The target was a protein from Pseudomonadota annotated as an aryl-sulfate sulfotransferase, possibly represented here by a single domain. The binder was a nanobody of 118 residues.

Target sequence: MCQIFTSAAPDLYASRARAIRLSGVATSLRLENIYWQALEEIGARDGLSVPQLVSRLHDELEQAGTLGDRANFTSFLRVTCTRYLQLQLQGLIPASPEVPIRTLDASAVLAGERRHAQRRQDKCSSRMDAARAA

Starting binder sequence: QVQLQESGGGLVQPGGSLRLSCAASGSISSIYQMGWYRQVPGKERELVATITSSGKIDFADSARGRFTISRGNAKNTVYLQMNNLKPEDTAVYYCISLTPGRGFPETWGQGTQVTVSS

Computed backbone of the complex, before any changes:
Amino acid sequence: MCQIFTSAAPDLYASRARAIRLSGVATSLRLENIYWQALEEIGARDGLSVPQLVSRLHDELEQAGTLGDRANFTSFLRVTCTRYLQLQLQGLIPASPEVPIRTLDASAVLAGERRHAQRRQDKCSSRMDAARAA
Amino acid sequence: QVQLQESGGGLVQPGGSLRLSCAASGSISSIYQMGWYRQVPGKERELVATITSSGKIDFADSARGRFTISRGNAKNTVYLQMNNLKPEDTAVYYCISLTPGRGFPETWGQGTQVTVSS
Repeated sequence: MCQIFTSAAPDLYASRARAIRLSGVATSLRLENIYWQALEEIGARDGLSVPQLVSRLHDELEQAGTLGDRANFTSFLRVTCTRYLQLQLQGLIPASPEVPIRTLDASAVLAGERRHAQRRQDKCSSRMDAARAA
Repeated sequence: QVQLQESGGGLVQPGGSLRLSCAASGSISSIYQMGWYRQVPGKERELVATITSSGKIDFADSARGRFTISRGNAKNTVYLQMNNLKPEDTAVYYCISLTPGRGFPETWGQGTQVTVSS
């Protein structure tokens, strides 16, 4: 039993809809409050409001041709929030809110992320090899 | 660990120039980014300029066009050239370095005072 997880404040996973202008169209997006809070933190580091951050991410996905329907975009936003926290734990994005995301070298961050993914793969292979040697 | 030593601050008249230097020592080969922040008493520190180990530069809007940032040949020193200084540039200027690791640890210098007054 893990009370840490079961005692989360209910407001964190309560869902809220927000109207945000995407490509000039007022669009209703529904996310759990924990994700709205994470987006606020990400945006604030670079001086962006949540609507500004979300609109910019939407435009970038459209220009890259990777945007699907709205369900895909809300999934992208949740993944972005989780990945932001993961990159901090991996030491690829500074934890300090005083360091804007825009000052980071995206190529270096992505290369570091790939190295962490490769290390997990290598460790899995080593445990499999050790199990076989037994 | 990285230690930072700033220099070059002082008193200057409006329209004048100053060059700030920040020398890093210690585990310098792992430095990911260096830069300059400034703080007016009673206010939050704010970005001035940054440069990554790959040479990517970023400026605050207030510094763009008037300030330049560069690294020395050994990549352990960062310079901030400040031109056309204005009274609003008066602040304590801090050097920062970022190194890879959990939490992406940051080191701050002690700060150097820049005062722009007539």

The site ran from the end of a target helix at Gln88, Leu89 and Gln90, through a loop spanning Gly91 to Pro100, to the helical Arg102 and Thr103 and the residues just beyond. It mixed nonpolar side chains, such as Pro94 and Val99, with the charges of Glu98, Arg102 and Asp105. The starting binder met it with all three CDR loops and part of its framework. Residues are numbered sequentially along each chain, not by an antibody scheme. Every structure and binding outcome described here was computed, and none was measured.

In trial 1, the sequence containing Leu98Ser was predicted to bind far more loosely than the starting design. Leu98, in the binder's CDR3, had rested against the target's Val99, and with serine there the complex could not be modelled with confidence. A small polar side chain probably could not replace leucine's nonpolar contact. Leucine was kept.

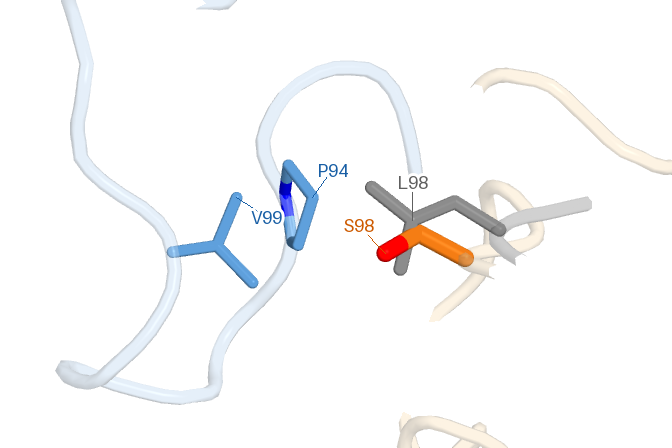
Leu98Ser beside the target's Pro94 and Val99, with the old side chain in gray, the new one in orange and target residues in blue. Only one of the repeated predictions is pictured each time, with dashes for its possible hydrogen bonds; the description keeps to bonds found in a majority of the models.

In trial 2, the binder bearing Tyr32Leu was predicted to bind with about unchanged strength. Tyr32, in CDR1, had lain against the target's Ala108, which leucine only grazed. The binder's Phe104 lost contact with the target's Gly91, Leu92 and Ile93, while binder Leu98 and Pro105 gained contact with target Pro94, and binder Gln33 packed against target Thr103. These shifts may have offset one another. The change was not adopted.

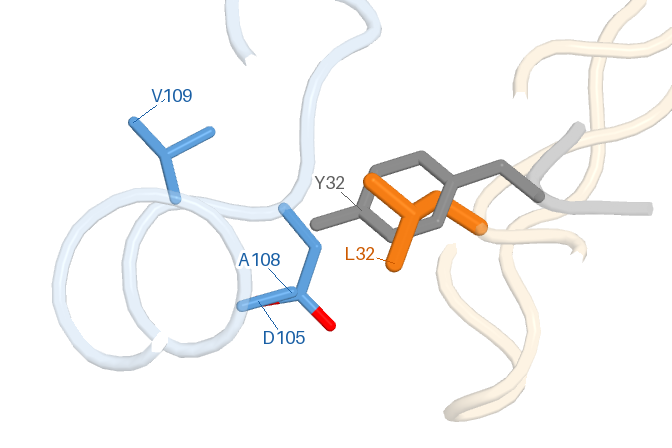
Tyr32Leu with the target's Asp105, Ala108 and Val109.

In trial 3, Tyr32His was neutral for predicted binding. Histidine, like leucine, hardly reached the target's Ala108. Two different replacements had now loosened that contact without a clear cost, suggesting that it contributed little. The starting design remained the best design so far.

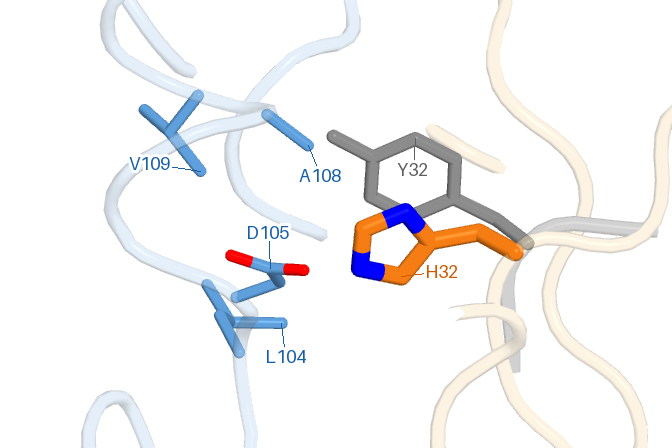
Tyr32His with the target's Leu104, Asp105, Ala108 and Val109.

In trial 4, Ser54Lys left the predicted affinity essentially unaltered. The CDR2 serine had formed a hydrogen bond with the target's Asp105. Lysine lay against the same residue but made no salt bridge, despite the opposite charges. One modest contact seemed to have been traded for another, and serine stayed.

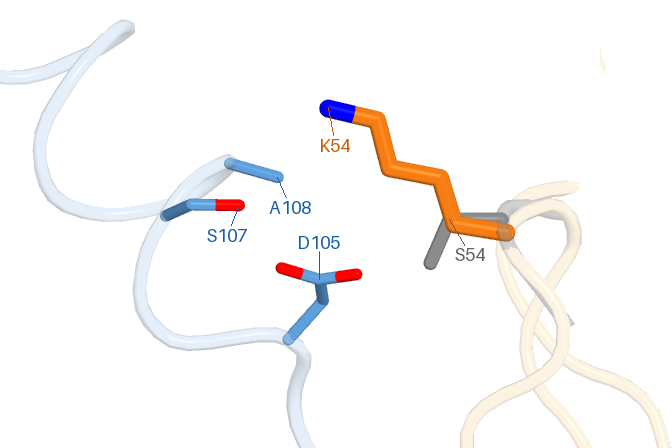
Ser54Lys with the target's Asp105, Ser107 and Ala108.

In trial 5, when Asp58Trp was applied, predicted binding went down sharply. Asp58, in CDR2, had sat against the target's Arg102 and Thr103 and formed a salt bridge with the arginine. The variant gave no reliable bound structure. Tryptophan removed the charge and added considerable bulk, and this trial alone could not separate those effects. The change was dropped.

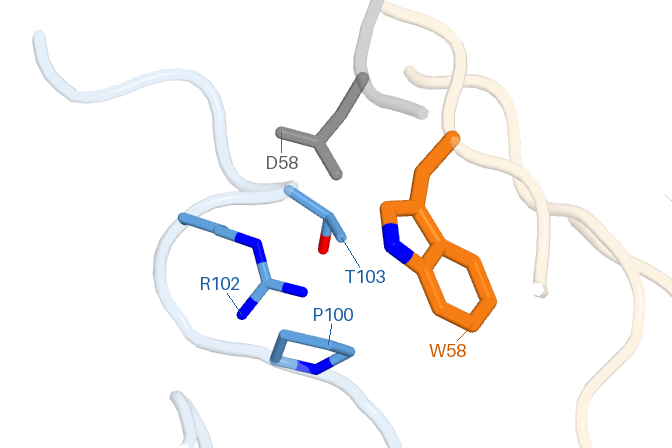
Asp58Trp with the target's Pro100, Arg102 and Thr103.

In trial 6, Phe104Tyr was neither a gain nor a loss in predicted binding. The CDR3 phenylalanine had covered the target's Gly91, Leu92, Ile93 and Pro94, whereas tyrosine held no consistent contact. Meanwhile, binder Tyr32 gained a hydrogen bond to the backbone of target Leu92, and binder Leu98 and Pro105 settled against target Pro94. Those contacts may have compensated for the displaced ring. Phenylalanine remained for the next trial.

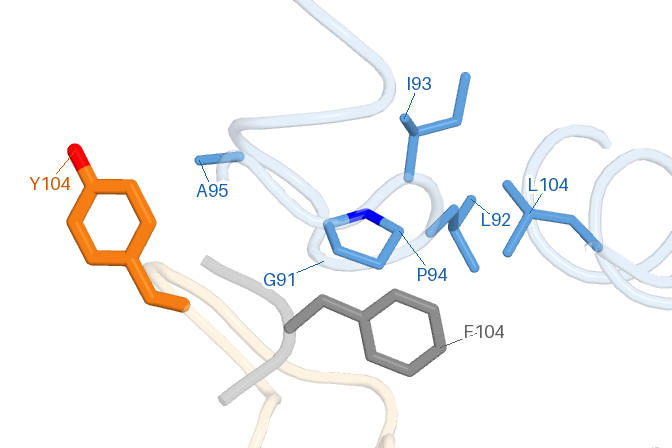
Phe104Tyr with the target's Gly91 through Ala95 and Leu104.

In trial 7, the sequence containing Gly101Phe was predicted to bind more loosely. This CDR3 glycine had only brushed the target's Gly91, yet the phenylalanine variant could not be placed confidently on the target. So small a contact did not explain the loss, although a large, rigid ring may have been awkward at this point in the loop. The change was discarded.

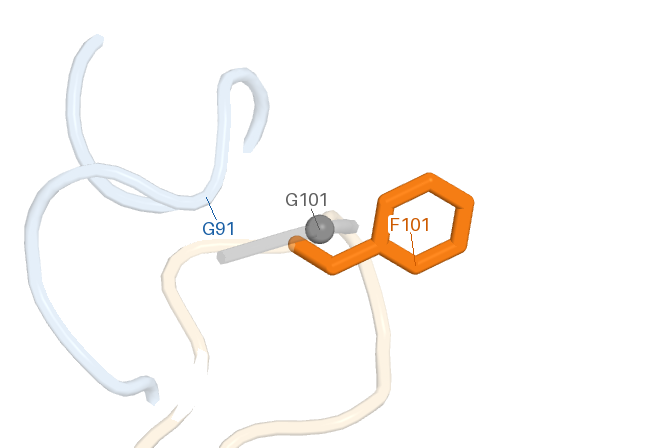
Gly101Phe near the target's Gly91.

In trial 8, the binder bearing Glu106Ile was predicted to bind more strongly. Glu106, in CDR3, had placed a negative charge close to the target's Glu98. Isoleucine instead packed against the target's Ser96 and Val99, and the binder's framework Leu47 gained contact with target Pro100. The change probably helped both by removing repulsion and by offering a nonpolar surface to the valine. This variant became the best design so far.

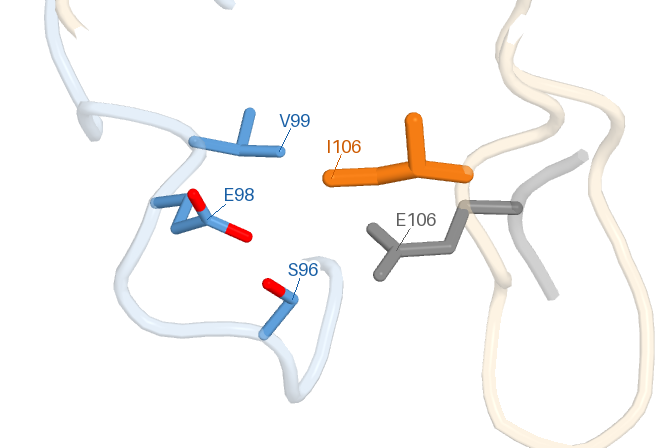
Glu106Ile with the target's Ser96, Glu98 and Val99.

In trial 9, Gln33Asp was highly detrimental to predicted binding. Gln33, in CDR1, had made hydrogen bonds to both the backbone and the side chain of the target's Thr103, and no dependable complex was obtained without it. Aspartate is shorter, charged and lacks glutamine's hydrogen bond donor, so it probably could not reproduce that arrangement. Glutamine was retained.

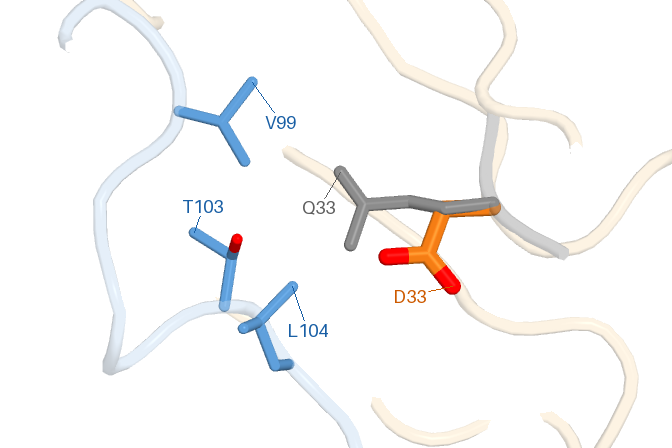
Gln33Asp, with the variant laid onto the earlier design's pose, beside the target's Val99, Thr103 and Leu104.

In trial 10, Phe104Ser improved the predicted affinity. In the best design so far, the phenylalanine had lain across the target's Leu92, Ile93 and Pro94, while serine fitted against Gly91 and Pro94. The neighbouring binder Gly103 gained backbone-to-backbone hydrogen bonds with the target's Gln88 and Ala95, and binder Leu98 reached target Pro94. Binder Tyr32 lost a hydrogen bond to the backbone of target Asp105. The smaller side chain apparently let CDR3 settle where its main chain could pair with the target's. The change was carried forward alongside Glu106Ile.

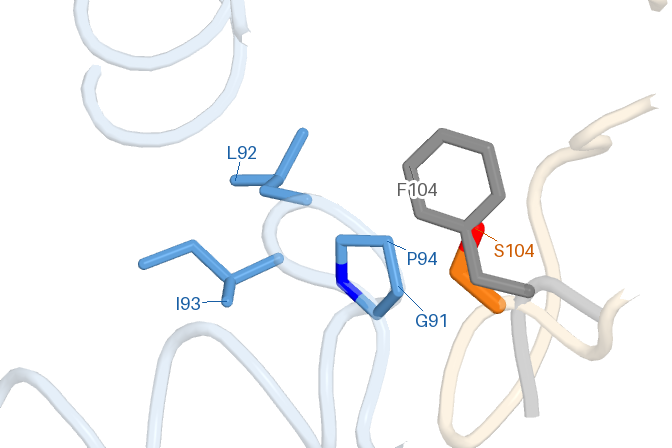
Phe104Ser with the target's Gly91, Leu92, Ile93 and Pro94.

In trial 11, with Gly101Glu applied, predicted binding went up. Glycine had lightly touched the target's Leu89, Gln90 and Gly91, and glutamate only skimmed Gly91, so the contacts did not explain the gain. A flexible, charged side chain may have suited a position at the edge of the interface better than phenylalanine had, though the two were tried in different backgrounds. The best design so far now carried Gly101Glu, Phe104Ser and Glu106Ile.

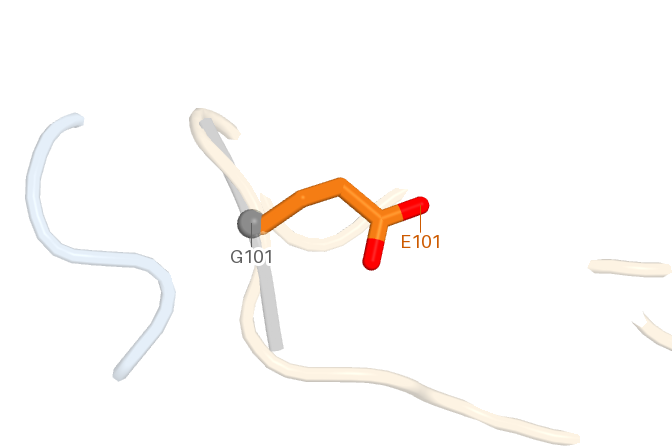
Gly101Glu, with no target residue close enough to be drawn.

In trial 12, Ser104Gly was a large step backward in predicted binding. The binder's serine had nestled against the target's Gly91 and Pro94, and glycine kept no stable contact. Smaller was therefore not always better at this position. Removing the side chain probably gave up useful packing and, next to the binder's Gly103, may have made the loop too flexible. Serine stayed.

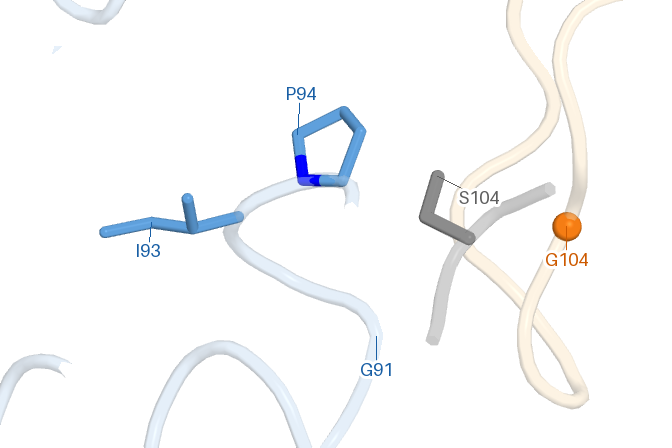
Ser104Gly with the target's Gly91, Ile93 and Pro94.

In trial 13, the sequence containing Lys56Tyr was predicted to bind much more loosely. Lys56, in CDR2, had formed hydrogen bonds with the backbone of the target's Arg102 and Leu104. The variant had no trustworthy pose. A lysine amino group on its flexible stem can donate to several carbonyl oxygens at once, which tyrosine's single hydroxyl on a rigid ring was unlikely to match. Lysine was kept.

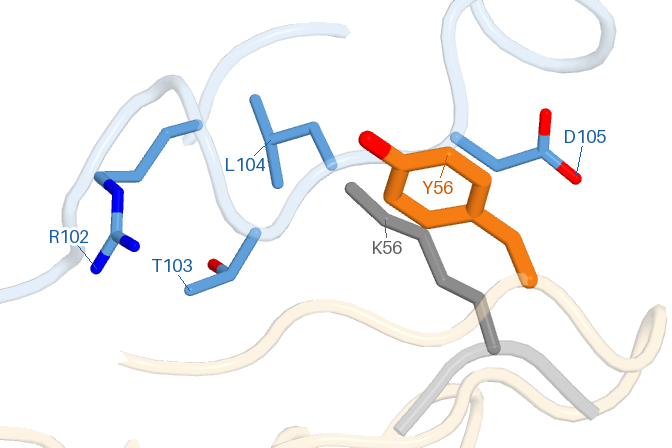
Lys56Tyr with the target's Arg102, Thr103, Leu104 and Asp105.

In trial 14, the binder bearing Tyr32Asn was predicted to bind less strongly. By then, the CDR1 tyrosine made only glancing contact with the target's Gly91, Leu92, Pro94 and Leu104, and asparagine kept just the touch on Gly91. Leucine and histidine had been tolerated in the starting design, so asparagine may have been too small and polar, or the position may have mattered more after CDR3 changed. Tyrosine was retained.

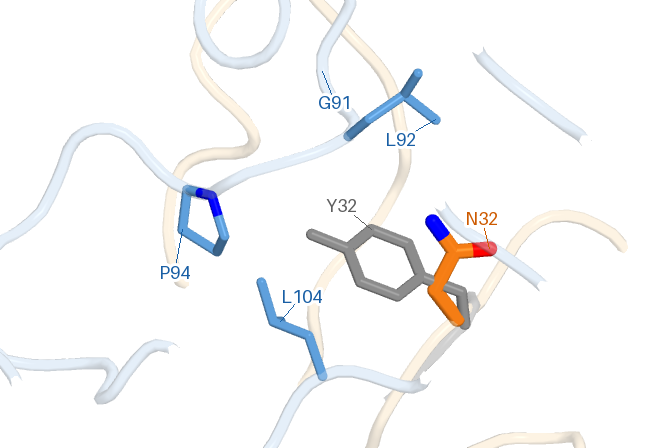
Tyr32Asn with the target's Gly91, Leu92, Pro94 and Leu104.

In trial 15, Gly103Arg was strongly detrimental to predicted binding. The CDR3 glycine's backbone hydrogen bonds with the target's Gln88 and Ala95 disappeared, and arginine found no lasting contact. Binder Ser104 also left target Gly91 and Pro94, and binder Leu47 left target Pro100, with only a new contact between binder Thr52 and target Asp105 in return. The close approach of the two backbones probably left no room for a long side chain. The change was dropped.

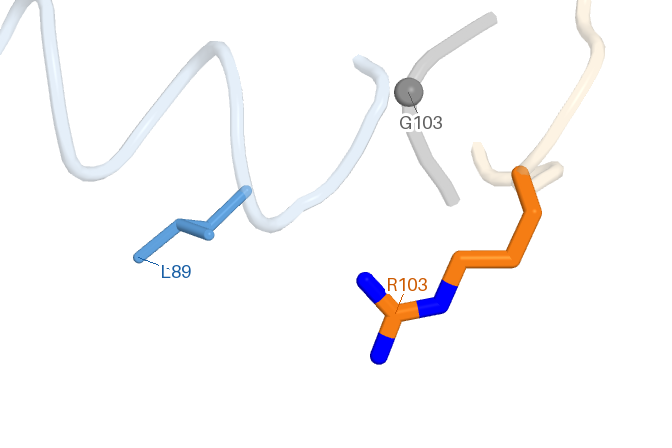
Gly103Arg, with the old binder laid onto the new pose, near the target's Leu89.

In trial 16, Arg102Tyr severely compromised the predicted affinity. The binder's Arg102, in CDR3, had leaned on the target's Leu89, and tyrosine did the same. However, the adjacent binder Gly103 lost its backbone hydrogen bond with target Gln88. The stiffer ring may have shifted the loop, although that one lost bond did not clearly account for so large a fall. Arginine stayed.

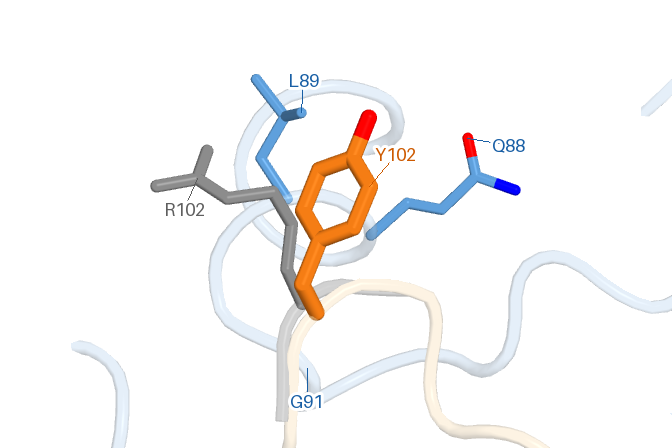
The binder's Arg102Tyr change with the target's Gln88, Leu89 and Gly91.

In trial 17, when Asp58Ser was applied, predicted binding stayed about flat. Serine kept the CDR2 contact with the target's Thr103 but lost both the packing and the salt bridge with target Arg102. The salt bridge thus appeared dispensable in this design, which suggested that tryptophan's bulk, more than the missing charge, had caused the loss in trial 5. The change was not adopted.

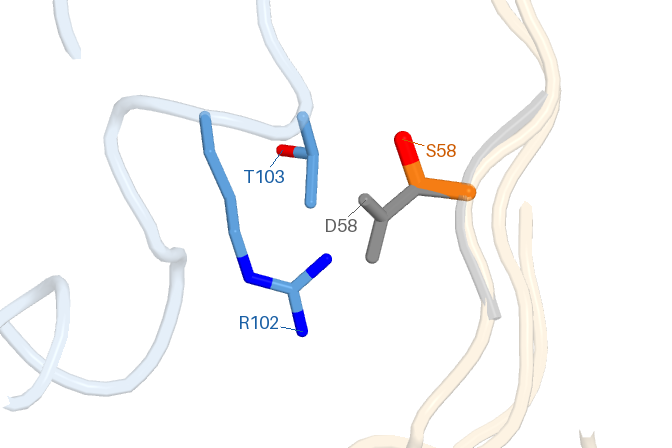
Asp58Ser with the target's Arg102 and Thr103.

In trial 18, Ser104Asp was a major step backward in predicted binding. Aspartate did not maintain serine's contacts with the target's Gly91 and Pro94. Binder Gly103 lost its hydrogen bond with target Gln88, binder Arg102 left target Leu89, and binder Leu47 left target Pro100. New contacts from binder Pro105 and Ile106 to target Pro94, and from binder Thr52 to target Asp105, did not make up for this. A carboxylate was probably costly to bury against this uncharged part of the loop, and serine was kept.

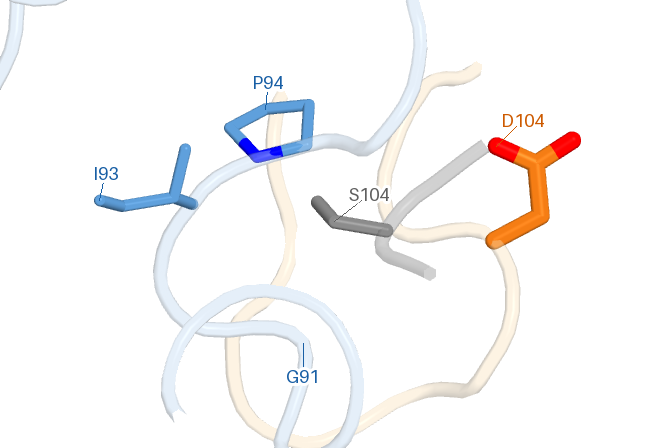
Ser104Asp with the target's Gly91, Ile93 and Pro94.

The best design overall was the one from trial 11, combining Gly101Glu, Phe104Ser and Glu106Ile, all in CDR3. It was predicted to bind far better than the starting design, and its interface was modelled with confidence.

Final binder sequence: QVQLQESGGGLVQPGGSLRLSCAASGSISSIYQMGWYRQVPGKERELVATITSSGKIDFADSARGRFTISRGNAKNTVYLQMNNLKPEDTAVYYCISLTPERGSPITWGQGTQVTVSS

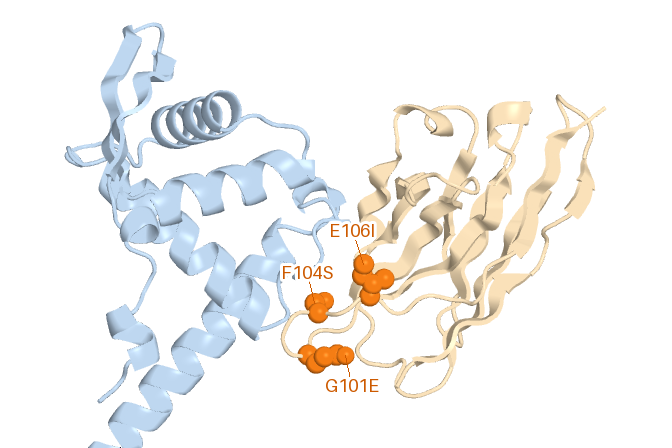
The whole final complex, with the target in pale blue, the binder in pale orange and the side chains that differ from the start as orange spheres.

Taken together, the predictions favored a binder that combined backbone hydrogen bonds with well-fitted nonpolar contacts. Around the target's Arg102 to Leu104, they favored the hydrogen bond donors of binder Gln33 and Lys56, and a small residue, aspartate or serine, at binder position 58. Against the target's Pro94 and Val99, they favored aliphatic side chains, supplied by binder Leu98 and Ile106. The target's Glu98 was met by the framework residues Tyr37, Arg45 and Trp108, which were never varied, and an acid nearby at binder position 106 was disfavored.

At the target's Gln88 to Ala95, the predictions favored a closely fitting CDR3, with arginine at binder position 102, glycine at 103 to permit backbone pairing, and a small, uncharged serine at 104. Glutamate was preferred at 101, for reasons the contacts left open. Binder positions 32 and 54 were more tolerant, apart from asparagine at 32. The changes predicted to weaken binding most were bulky residues at binder positions 56, 58 and 103, tyrosine at 102, aspartate at 33 or 104, and trimming away the packing side chains at 98 or 104.